The target is a carboxymuconolactone decarboxylase-like domain-containing protein from Mycobacteriaceae.

Target sequence: MSRLVGVSDHDAGIAAKIAFFFTKRKLARMAGLATADMLEPLRMYAHIPRLLNAYGRLEQAESKLDVLTARHRALAELKAATTVGCQYCIDLGSQIARELGISDQELLALANYRDASCFSEVDRLILDYAAAISRTPVAVSDELFAALRAHFDAAALVGLTHIITLGNLRARFNIALGIGSSGFSSDRVCALPEGAGPP

Starting binder sequence: MTDKEKLAAFVEEVKAAPLSDQGDKDELDDILEEYPDADEALKKILEFFEKHADKFDVESDAYFKMIDAAEDYDRRLAQ

Computed backbone of the complex, before any changes:
Amino acid sequence: MSRLVGVSDHDAGIAAKIAFFFTKRKLARMAGLATADMLEPLRMYAHIPRLLNAYGRLEQAESKLDVLTARHRALAELKAATTVGCQYCIDLGSQIARELGISDQELLALANYRDASCFSEVDRLILDYAAAISRTPVAVSDELFAALRAHFDAAALVGLTHIITLGNLRARFNIALGIGSSGFSSDRVCALPEGAGPP
Amino acid sequence: MTDKEKLAAFVEEVKAAPLSDQGDKDELDDILEEYPDADEALKKILEFFEKHADKFDVESDAYFKMIDAAEDYDRRLAQ
């Protein structure tokens, strides 16, 4: 249960009503995801409409990045979410990743990716990078960064870094406000928090 | 500006959010004329968004200009 009551559709101003409407429409297209809990981060931001709008523009700019494949973006975002431990981010991110072709086996393997055979060398570098950024204190070794430079140019590395750090922002905001912390469950396969192993 | 004048300014930005059909633009003008109360007119404008959702490019600069105008309308009580 969240620590604050988010702005309802009824109480929202026009800007927030429009943002809620288009977000609900997008979620409805992902079959089985449209719940009140899935809109809650936007309802929290709607207490400060200027922040809601600015955040929406930042998300739009990220969505238009073409410097990474959809797979690499999904892996980075999911690893950031599972490393910080944001249940909301894990649940939504797993469904988005599935829509992009990430298999259930890959989702389950993410928590122990170094032992999994389903991830390429480049996939593992991205997962290493996302984990290194998402842990506190942040510690990206020179060796890891050099390995990433062998596969990605500057624009791709800035984009990858942004995707991971925006993922950390989402996760920390949601956790601090208690969004998705109440034992939210799904009948679909989701990624597991860092350190979780197969049963 | 009055609440109705601010709502009319927002409607001009909605029309610019690449609505190309004059009938759709006319529908918005008809809403403003038929509903002199700004809150009732706004309710009908939000129904217009539901009816015509596929016509809006939410990743366009025009969309975000529309949202800025909506935010300006939302601030009407500050004046």
């Amino acid at each position: 249960m969240s620590r604050l009551v988010g702005v309802s559709d009824h109480d929202a101003g026009i800007a927030a009503k429009i943002a809620f409407f288009f977000t609900k429409r997008k979620l409805a297209r992902m079959a089985g995801l449209a719940t009140a809990d899935m809109l809650e981060p936007l309802r929290m931001y709607a207490h400060i409409p200027r922040l809601l709008n600015a955040y929406g523009r930042l998300e739009q700019a990220e969505s238009k990045l073409d410097v990474l494949t959809a797979r690499h973006r999904a892996l980075a975002e999911l690893k950031a979410a599972t490393t910080v431990g944001c249940q909301y981010c894990i649940d939504l991110g797993s469904q988005i990743a599935r829509e992009l072709g990430i298999s259930d086996q890959e989702l389950l393997a993410l928590a122990n990716y170094r032992d999994a055979s389903c991830f390429s060398e480049v996939d593992r570098l991205i997962l290493d990078y996302a984990a290194a950024i998402s842990r506190t204190p942040v510690a990206v070794s020179d060796e890891l960064f050099a390995a990433l430079r062998a596969h990605f140019d500057a624009a791709a590395l800035v984009g990858l870094t942004h995707i991971i750090t925006l993922g950390n922002l989402r996760a920390r905001f949601n956790i601090a406000l208690g969004i998705g912390s109440s034992g939210f469950s799904s009948d679909r396969v989701c990624a597991l928090p860092e350190g979780a192993g197969p049963p | 500006m009055t609440d109705k004048e601010k709502l009319a300014a927002f409607v001009e930005e909605v029309k610019a959010a690449p609505l190309s059909d004059q009938g759709d633009k006319d529908e918005l003008d008809d809403i403003l004329e038929e509903y002199p109360d700004a809150d009732e007119a706004l309710k009908k404008i939000l129904e217009f968004f539901e009816k015509h959702a596929d016509k809006f490019d939410v990743e366009s600069d025009a969309y975000f200009k529309m949202i800025d105008a909506a935010e300006d309308y939302d601030r009407r009580l500050a004046q």

All structures and effects on binding described here are computed predictions, not measurements.

Could L42Y+E59Q give the binder a tighter predicted hold than the template, the best design so far? The binder's Leu42 packs on target Ile14, while its loop residue Glu59 lies against target Lys64 and makes backbone hydrogen bonds with Gln60 and Lys64.

No, the predicted hold is looser. Tyr42 adds contact with target Lys17, and Gln59 hydrogen-bonds to target Lys26 but leaves Lys64. Losing a negative charge near these lysines may hurt, though either mutation could be responsible.

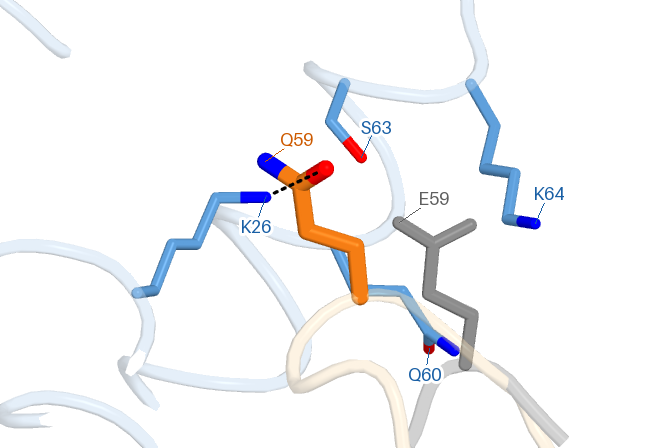
E59Q beside target Lys26, Gln60, Ser63 and Lys64, with the old side chain gray, the new one orange and target residues blue. Each close-up shows one of several predicted models, with close polar atoms joined by dashes; the text goes by what most predictions agree on, which may be fewer bonds.

Is the F64L+R75P mutant predicted to bind better than the template? In the binder's fourth helix, Phe64 rests on target Gly56, Arg57 and Gln60, and Arg75 sits near the like-charged target Arg50.

No, it is predicted to be a far poorer binder, and it cannot be placed reliably on the target. Leucine may cover less surface than the ring, and proline may distort the helix, but their effects cannot be separated.

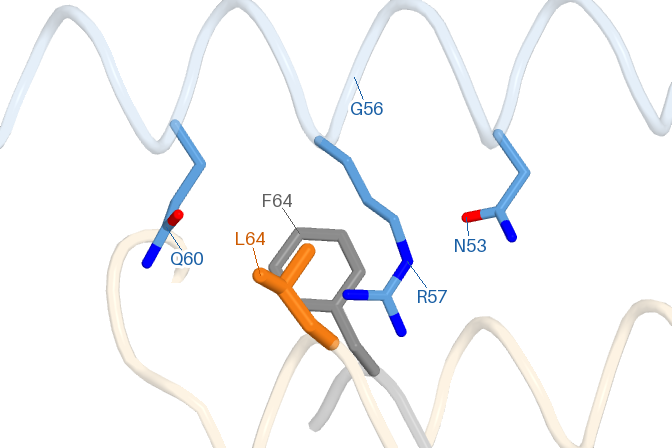
F64L with target Asn53, Gly56, Arg57 and Gln60.

Is complex formation predicted to be favored or disfavored by E59D? The binder's Glu59 touches target Gln60 and Lys64 through backbone hydrogen bonds and also packs on the lysine.

Favored, in the model. Asp59 keeps those hydrogen bonds and forms a salt bridge with target Lys26, which the binder's Val58 now touches too. The shorter side chain probably places its negative charge better for that lysine. This mutant becomes the template.

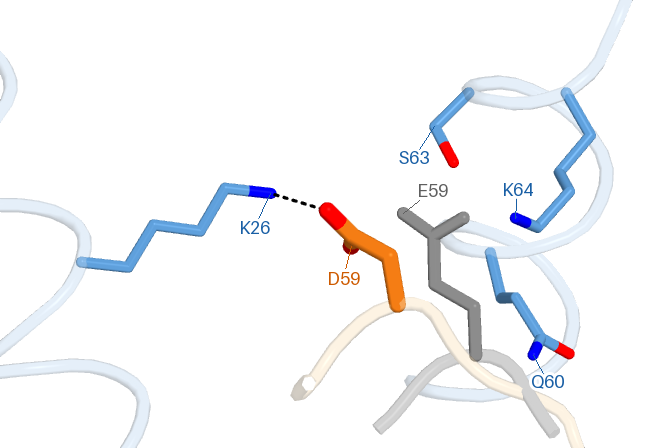
E59D among target Lys26, Gln60, Ser63 and Lys64.

True or false: would V58I+E71K outperform the template in predicted binding? The binder's Val58 packs on target Phe22 and Lys26, while its Glu71 touches target Ala15 and hydrogen-bonds to Asn53.

False, it is predicted to underperform. Ile58 adds contact with target Thr23, but Lys71 only leans on Asn53, and the binder's Asp68 also loses its hydrogen bond to that residue. A positive charge near target Arg50 and Arg57 is a plausible cause, though it is not tested alone.

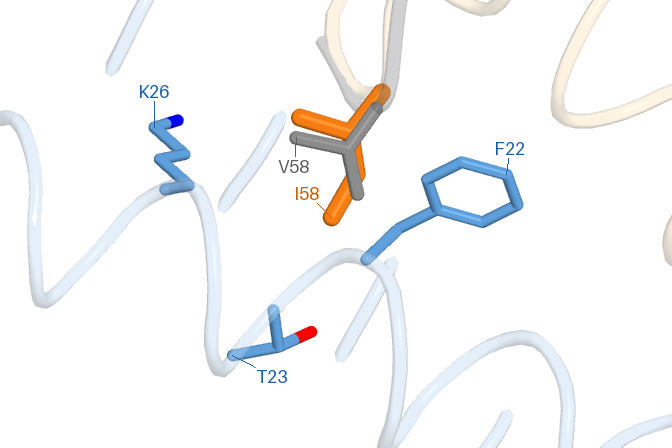
V58I beside target Phe22, Thr23 and Lys26.

Would V58A disrupt binding in the model? The binder's Val58, at the end of the third helix, lies against target Phe22 and Lys26.

Yes, predicted binding suffers. Ala58 only grazes Phe22 and no longer reaches Lys26. In this template, valine's branched side chain seems to supply packing that a lone methyl group cannot.

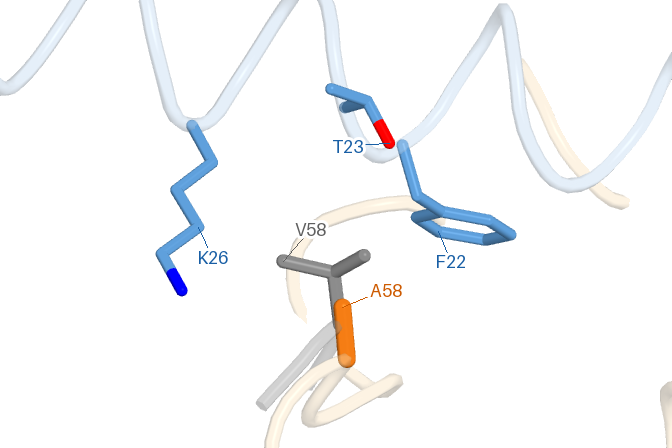
V58A with target Phe22, Thr23 and Lys26.

Does D74E strengthen predicted binding? Asp74, late in the binder's fourth helix, packs on target Gly13 and Ile14 and hydrogen-bonds to the backbone of Ile14 and Ala15.

No, predicted binding stays about the same, and the template is kept. Glu74 makes the same contacts. A carboxylate suits the exposed backbone amides at the start of a helix, and either side-chain length apparently reaches them.

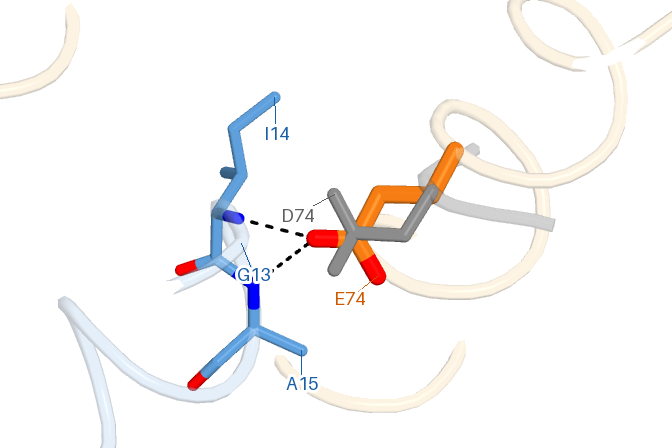
D74E beside target Gly13, Ile14 and Ala15.

Could F49Y tighten the modelled hold on the target? Phe49, in the binder's third helix, packs on the hydrophobic target residues Ile18 and Phe22.

No, the modelled hold stays similar, so the template stands. Tyr49 has no consistent contact with the target, and the binder loses some packing on target Ile14 and Phe21. However, its Leu46 now reaches Ile18, and its Asp39 hydrogen-bonds to target His10. These gains may offset the losses.

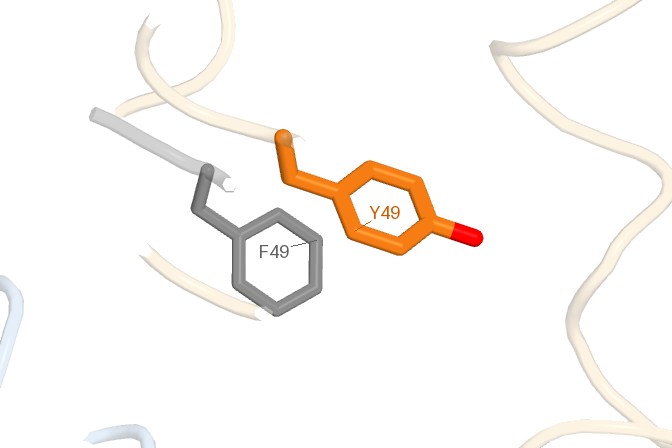
F49Y, with the old binder laid onto the new pose and no target residue close enough to be drawn.

Is A53F+F56Y expected to make a better binder than the template? Both positions lie in the binder's third helix, Ala53 against target Phe21 and Arg25, and Phe56 against target Phe22.

No, it is expected to make a poorer one. Tyr56 still touches Phe22, while Phe53 leaves Phe21 and contacts Phe22, Arg25 and Arg29. The binder's Asp54 loses its salt bridge to Arg25. The bulky new ring may crowd out that pairing, although the tyrosine's hydroxyl could also contribute.

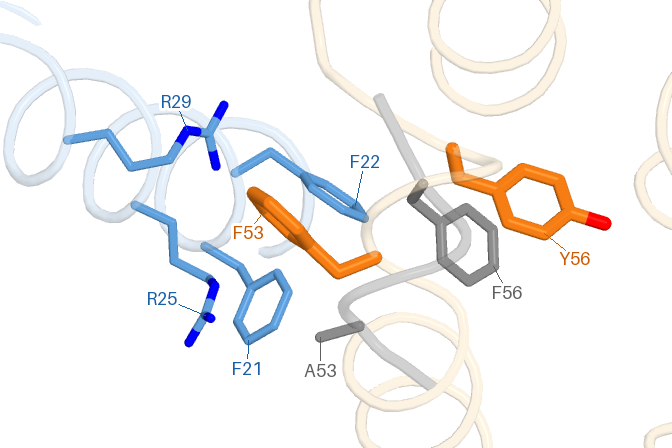
A53F+F56Y with target Phe21, Phe22, Arg25 and Arg29.

Does A53E+F64V favor or disfavor the predicted complex? The binder's Ala53 touches target Phe21 and Arg25. Its Phe64 covers target Gly56, Arg57 and Gln60, with a backbone hydrogen bond to Arg57.

The predicted complex is strongly disfavored. Glu53 forms a salt bridge with Arg25, but the binder's Asp54 loses its own, so one pairing merely replaces another. Val64 reaches only Arg57. The lost aromatic coverage probably matters, though the two mutations are not separated.

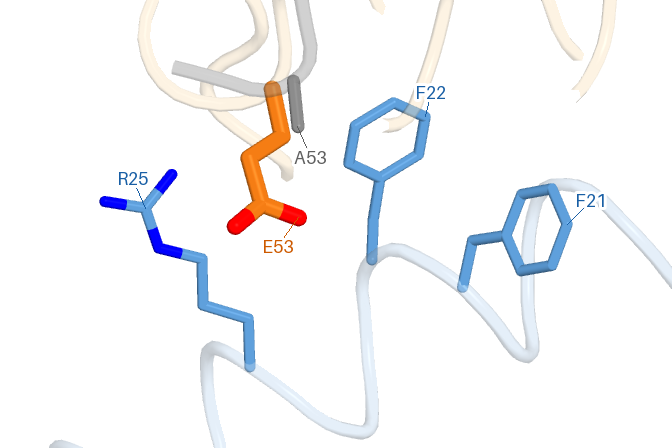
A53E beside target Phe21, Phe22 and Arg25.

True or false: is F56I predicted to outdo the template? The binder's Phe56 packs against another aromatic ring, target Phe22.

False, it is predicted to fall short. Ile56 still touches Phe22, and the binder's Arg75 comes near the like-charged target Arg50. Phenylalanine may fit the target ring better than a branched side chain does, and the nearby positive charges may add a cost.

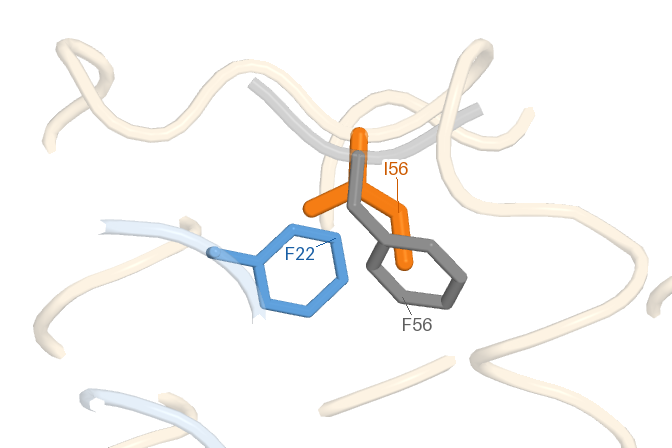
F56I with target Phe22.

Would E50N be expected to disrupt binding? Glu50, in the binder's third helix, rests its side chain on target Phe21.

Yes, predicted binding is impaired. Asn50 still packs on Phe21, so the contacts offer little explanation. Asparagine is less suited to a helix than glutamate, and it removes a negative charge facing a basic surface; either could matter.

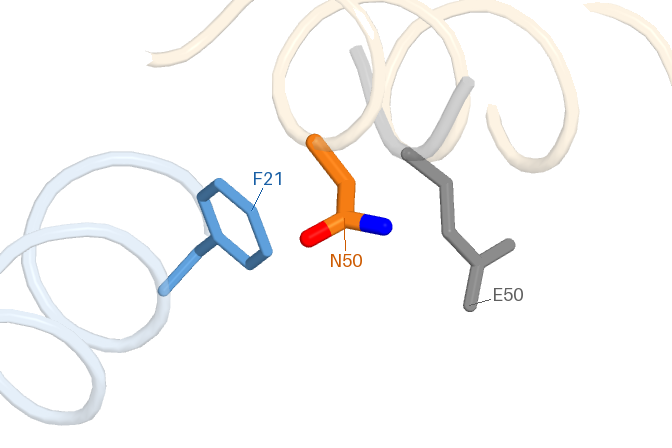
E50N beside target Phe21.

Does A9Q make predicted binding stronger? Ala9 lies in the binder's first helix and has no regular contact with the target.

Yes, it strengthens predicted binding, and this mutant becomes the template. Gln9 makes no regular contact either. The binder's Asp59 gains a hydrogen bond to target Ser63, but that bond also appears in several poorer mutants, so the contacts do not explain the improvement.

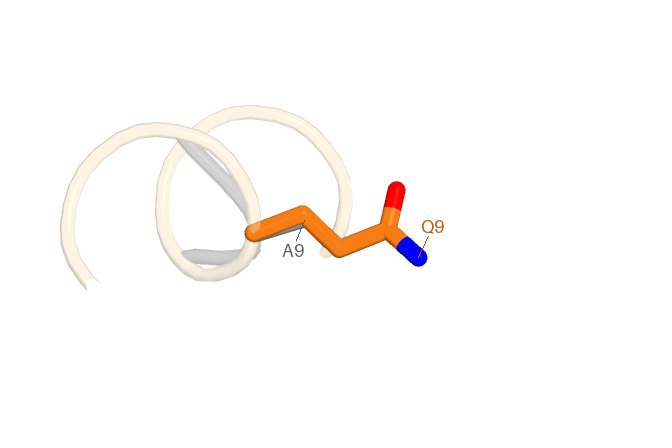
A9Q, with no target residue close enough to be drawn.

Could F64E+M66Y give a firmer predicted grip? In the binder's fourth helix, Phe64 spans target Gly56, Arg57 and Gln60, while Met66 just brushes target Ile18 and Phe22.

No, the predicted grip loosens. Glu64 forms a salt bridge with Arg57 but gives up Gly56 and Gln60, and Tyr66 makes no lasting target contact. A charge pair may be a poor substitute for the ring's broad packing, although the tyrosine could share the blame.

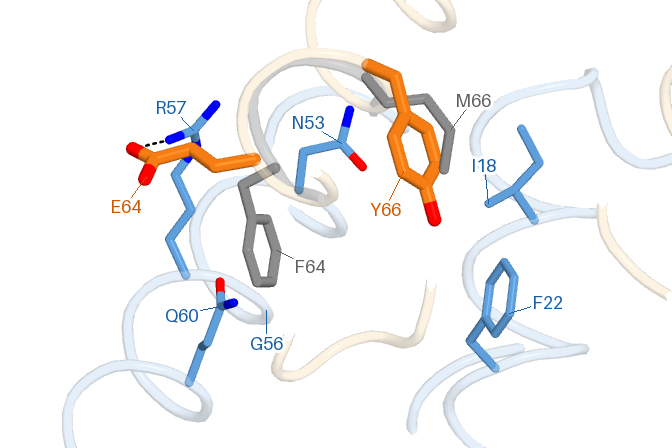
F64E+M66Y with target Ile18, Phe22, Asn53, Gly56, Arg57 and Gln60.

Is the V58A+E71D mutant a better binder than the template in the model? The binder's Val58 packs on target Phe22 and Lys26, and its Glu71 touches and hydrogen-bonds to target Asn53.

Yes, it is the better predicted binder and becomes the template. Ala58 loses regular target contact, and Asp71 only skims target Ala15, Pro49 and Asn53. Elsewhere, the binder's Asp59 loses its bonds to Lys26, Gln60 and Ser63, while its Asp57 gains salt bridges to target Arg25 and Arg29 and its Ala53 reaches Phe22.

The shorter side chains may let the binder settle differently against those arginines. V58A alone was unfavorable on an earlier template and E71D is never tested alone, so the credit belongs to the pair.

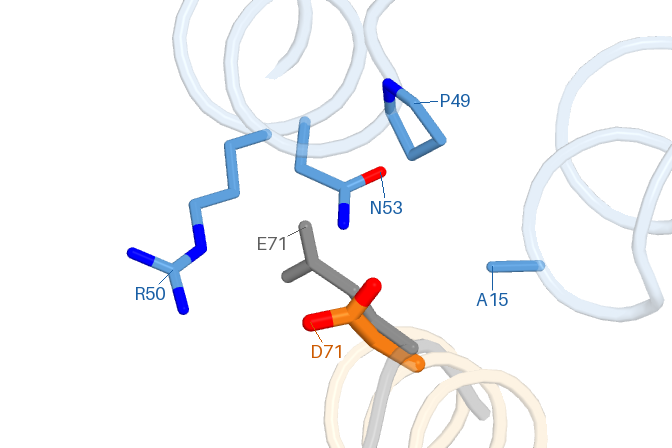
E71D beside target Ala15, Pro49, Arg50 and Asn53.

Is the modelled complex favored or disfavored by F64Q+D74E? The binder's Phe64 lies across target Gly56, Arg57 and Gln60, and its Asp74 sits by target Gly13, hydrogen-bonding to the backbone of Ile14 and Ala15.

Disfavored, according to the prediction. Glu74 preserves its contacts, but Gln64 touches only Arg57, and the binder's Asp57 loses its salt bridge to target Arg25. Since D74E alone made little difference earlier, losing the ring is the likelier cause.

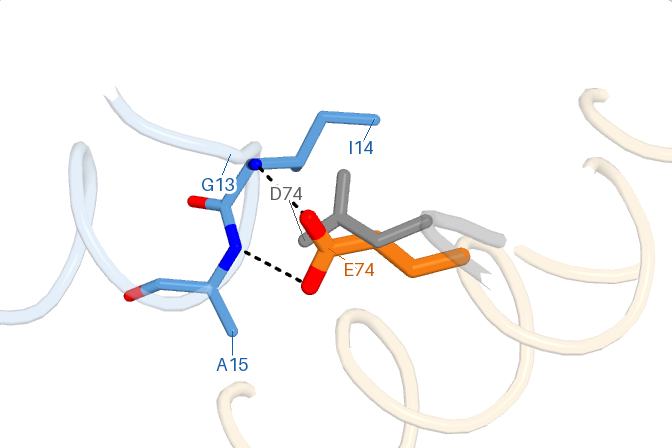
D74E with target Gly13, Ile14 and Ala15.

True or false: would K55G+F64Q beat the template in predicted binding? Lys55, in the binder's third helix, has no stable target contact, whereas its Phe64 packs on target Gly56, Arg57 and Gln60.

False, it is predicted to do far worse. Gln64 touches Arg57 and hydrogen-bonds to target Asn53, but leaves Gly56 and Gln60. The binder's Asp57 again parts from target Arg25. Gly55 stays off the target, yet its flexibility may loosen the helix and compound the loss of the ring.

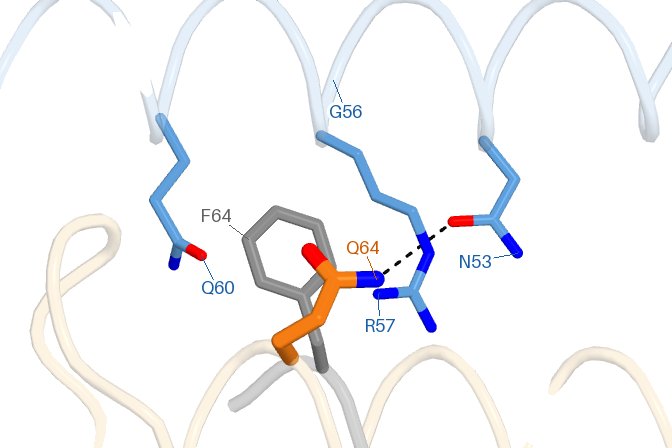
F64Q among target Asn53, Gly56, Arg57 and Gln60.

Would V14A disturb predicted binding? Val14 belongs to the binder's first helix and makes no sustained contact with the target.

Yes, predicted binding is severely disrupted. Ala14 does not engage the target either, but the hydrophobic contacts rearrange, and the binder's Asp54 and Asp57 both lose their salt bridges to target Arg25. Valine may brace the binder's core, holding the contacting helices in position.

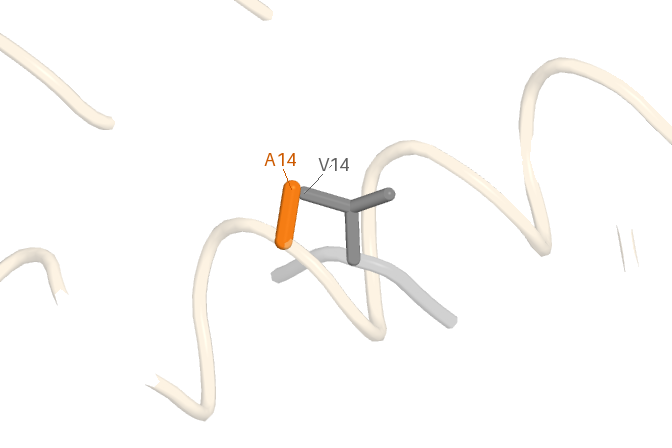
V14A, with the old binder laid onto the new pose and no target residue near enough to be drawn.

Does A53E+D74N strengthen binding in the model? The binder's Ala53 nestles against target Phe21, Phe22 and Arg25, while its Asp74 packs on target Gly13 and Ile14 and hydrogen-bonds to the backbone of Ile14 and Ala15.

No, predicted binding gets much weaker, and no dependable pose emerges. Glutamate may be too large and polar beside the aromatic rings, and asparagine lacks the charge that suits the start of the target helix. Either or both could be responsible.

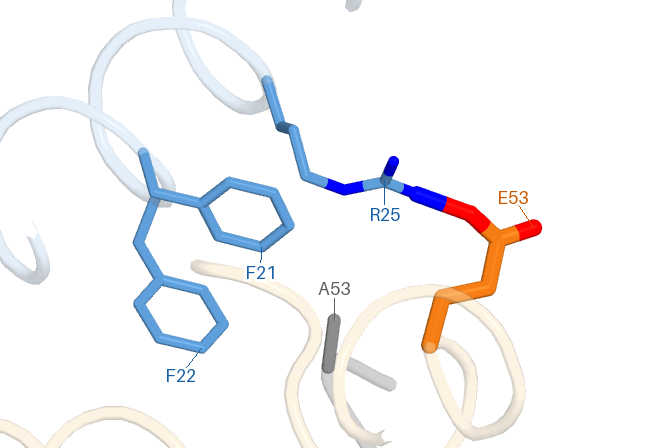
A53E with target Phe21, Phe22 and Arg25.

The best design overall carries A9Q+V58A+E59D+E71D. It is predicted to bind far better than the starting binder, with a confidently modelled interface.

Final binder sequence: MTDKEKLAQFVEEVKAAPLSDQGDKDELDDILEEYPDADEALKKILEFFEKHADKFDADSDAYFKMIDAADDYDRRLAQ

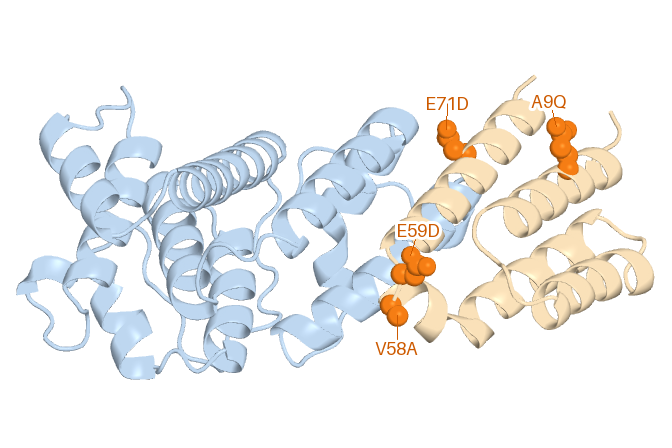
The whole final complex, with the target pale blue, the binder pale orange and the side chains that differ from the start as orange spheres.

What does this target want from a binder? The predictions favor hydrophobic coverage of target Ile14, Ile18, Phe21 and Phe22, supplied by binder residues including Phe10, Leu42, Leu46, Phe49, Phe56, Tyr63, Met66, Ile67 and Tyr73. They favor a small alanine at binder position 53 and phenylalanine at 56 and 64. Every mutant replacing one of these fares worse, although only position 56 is tested alone.

Around that patch, the predictions favor acidic side chains. The binder's Asp54 and Asp57 meet target Arg25, Asp57 also reaches Arg29, and Asp68 pairs with Arg57. Binder position 74 accepts either aspartate or glutamate against the backbone of target Ile14 and Ala15. Glu50 is preferred to asparagine, and the best design has aspartate at 59 and 71, the latter introduced with Ala58.

The predictions argue against trading the ring at binder position 64 for a smaller or polar group, crowding position 53, or shrinking the binder's Val14, even though it makes no steady target contact. Proline or glycine in the contacting helices and added positive charge near the target's arginines also look risky, though that evidence comes only from paired mutations.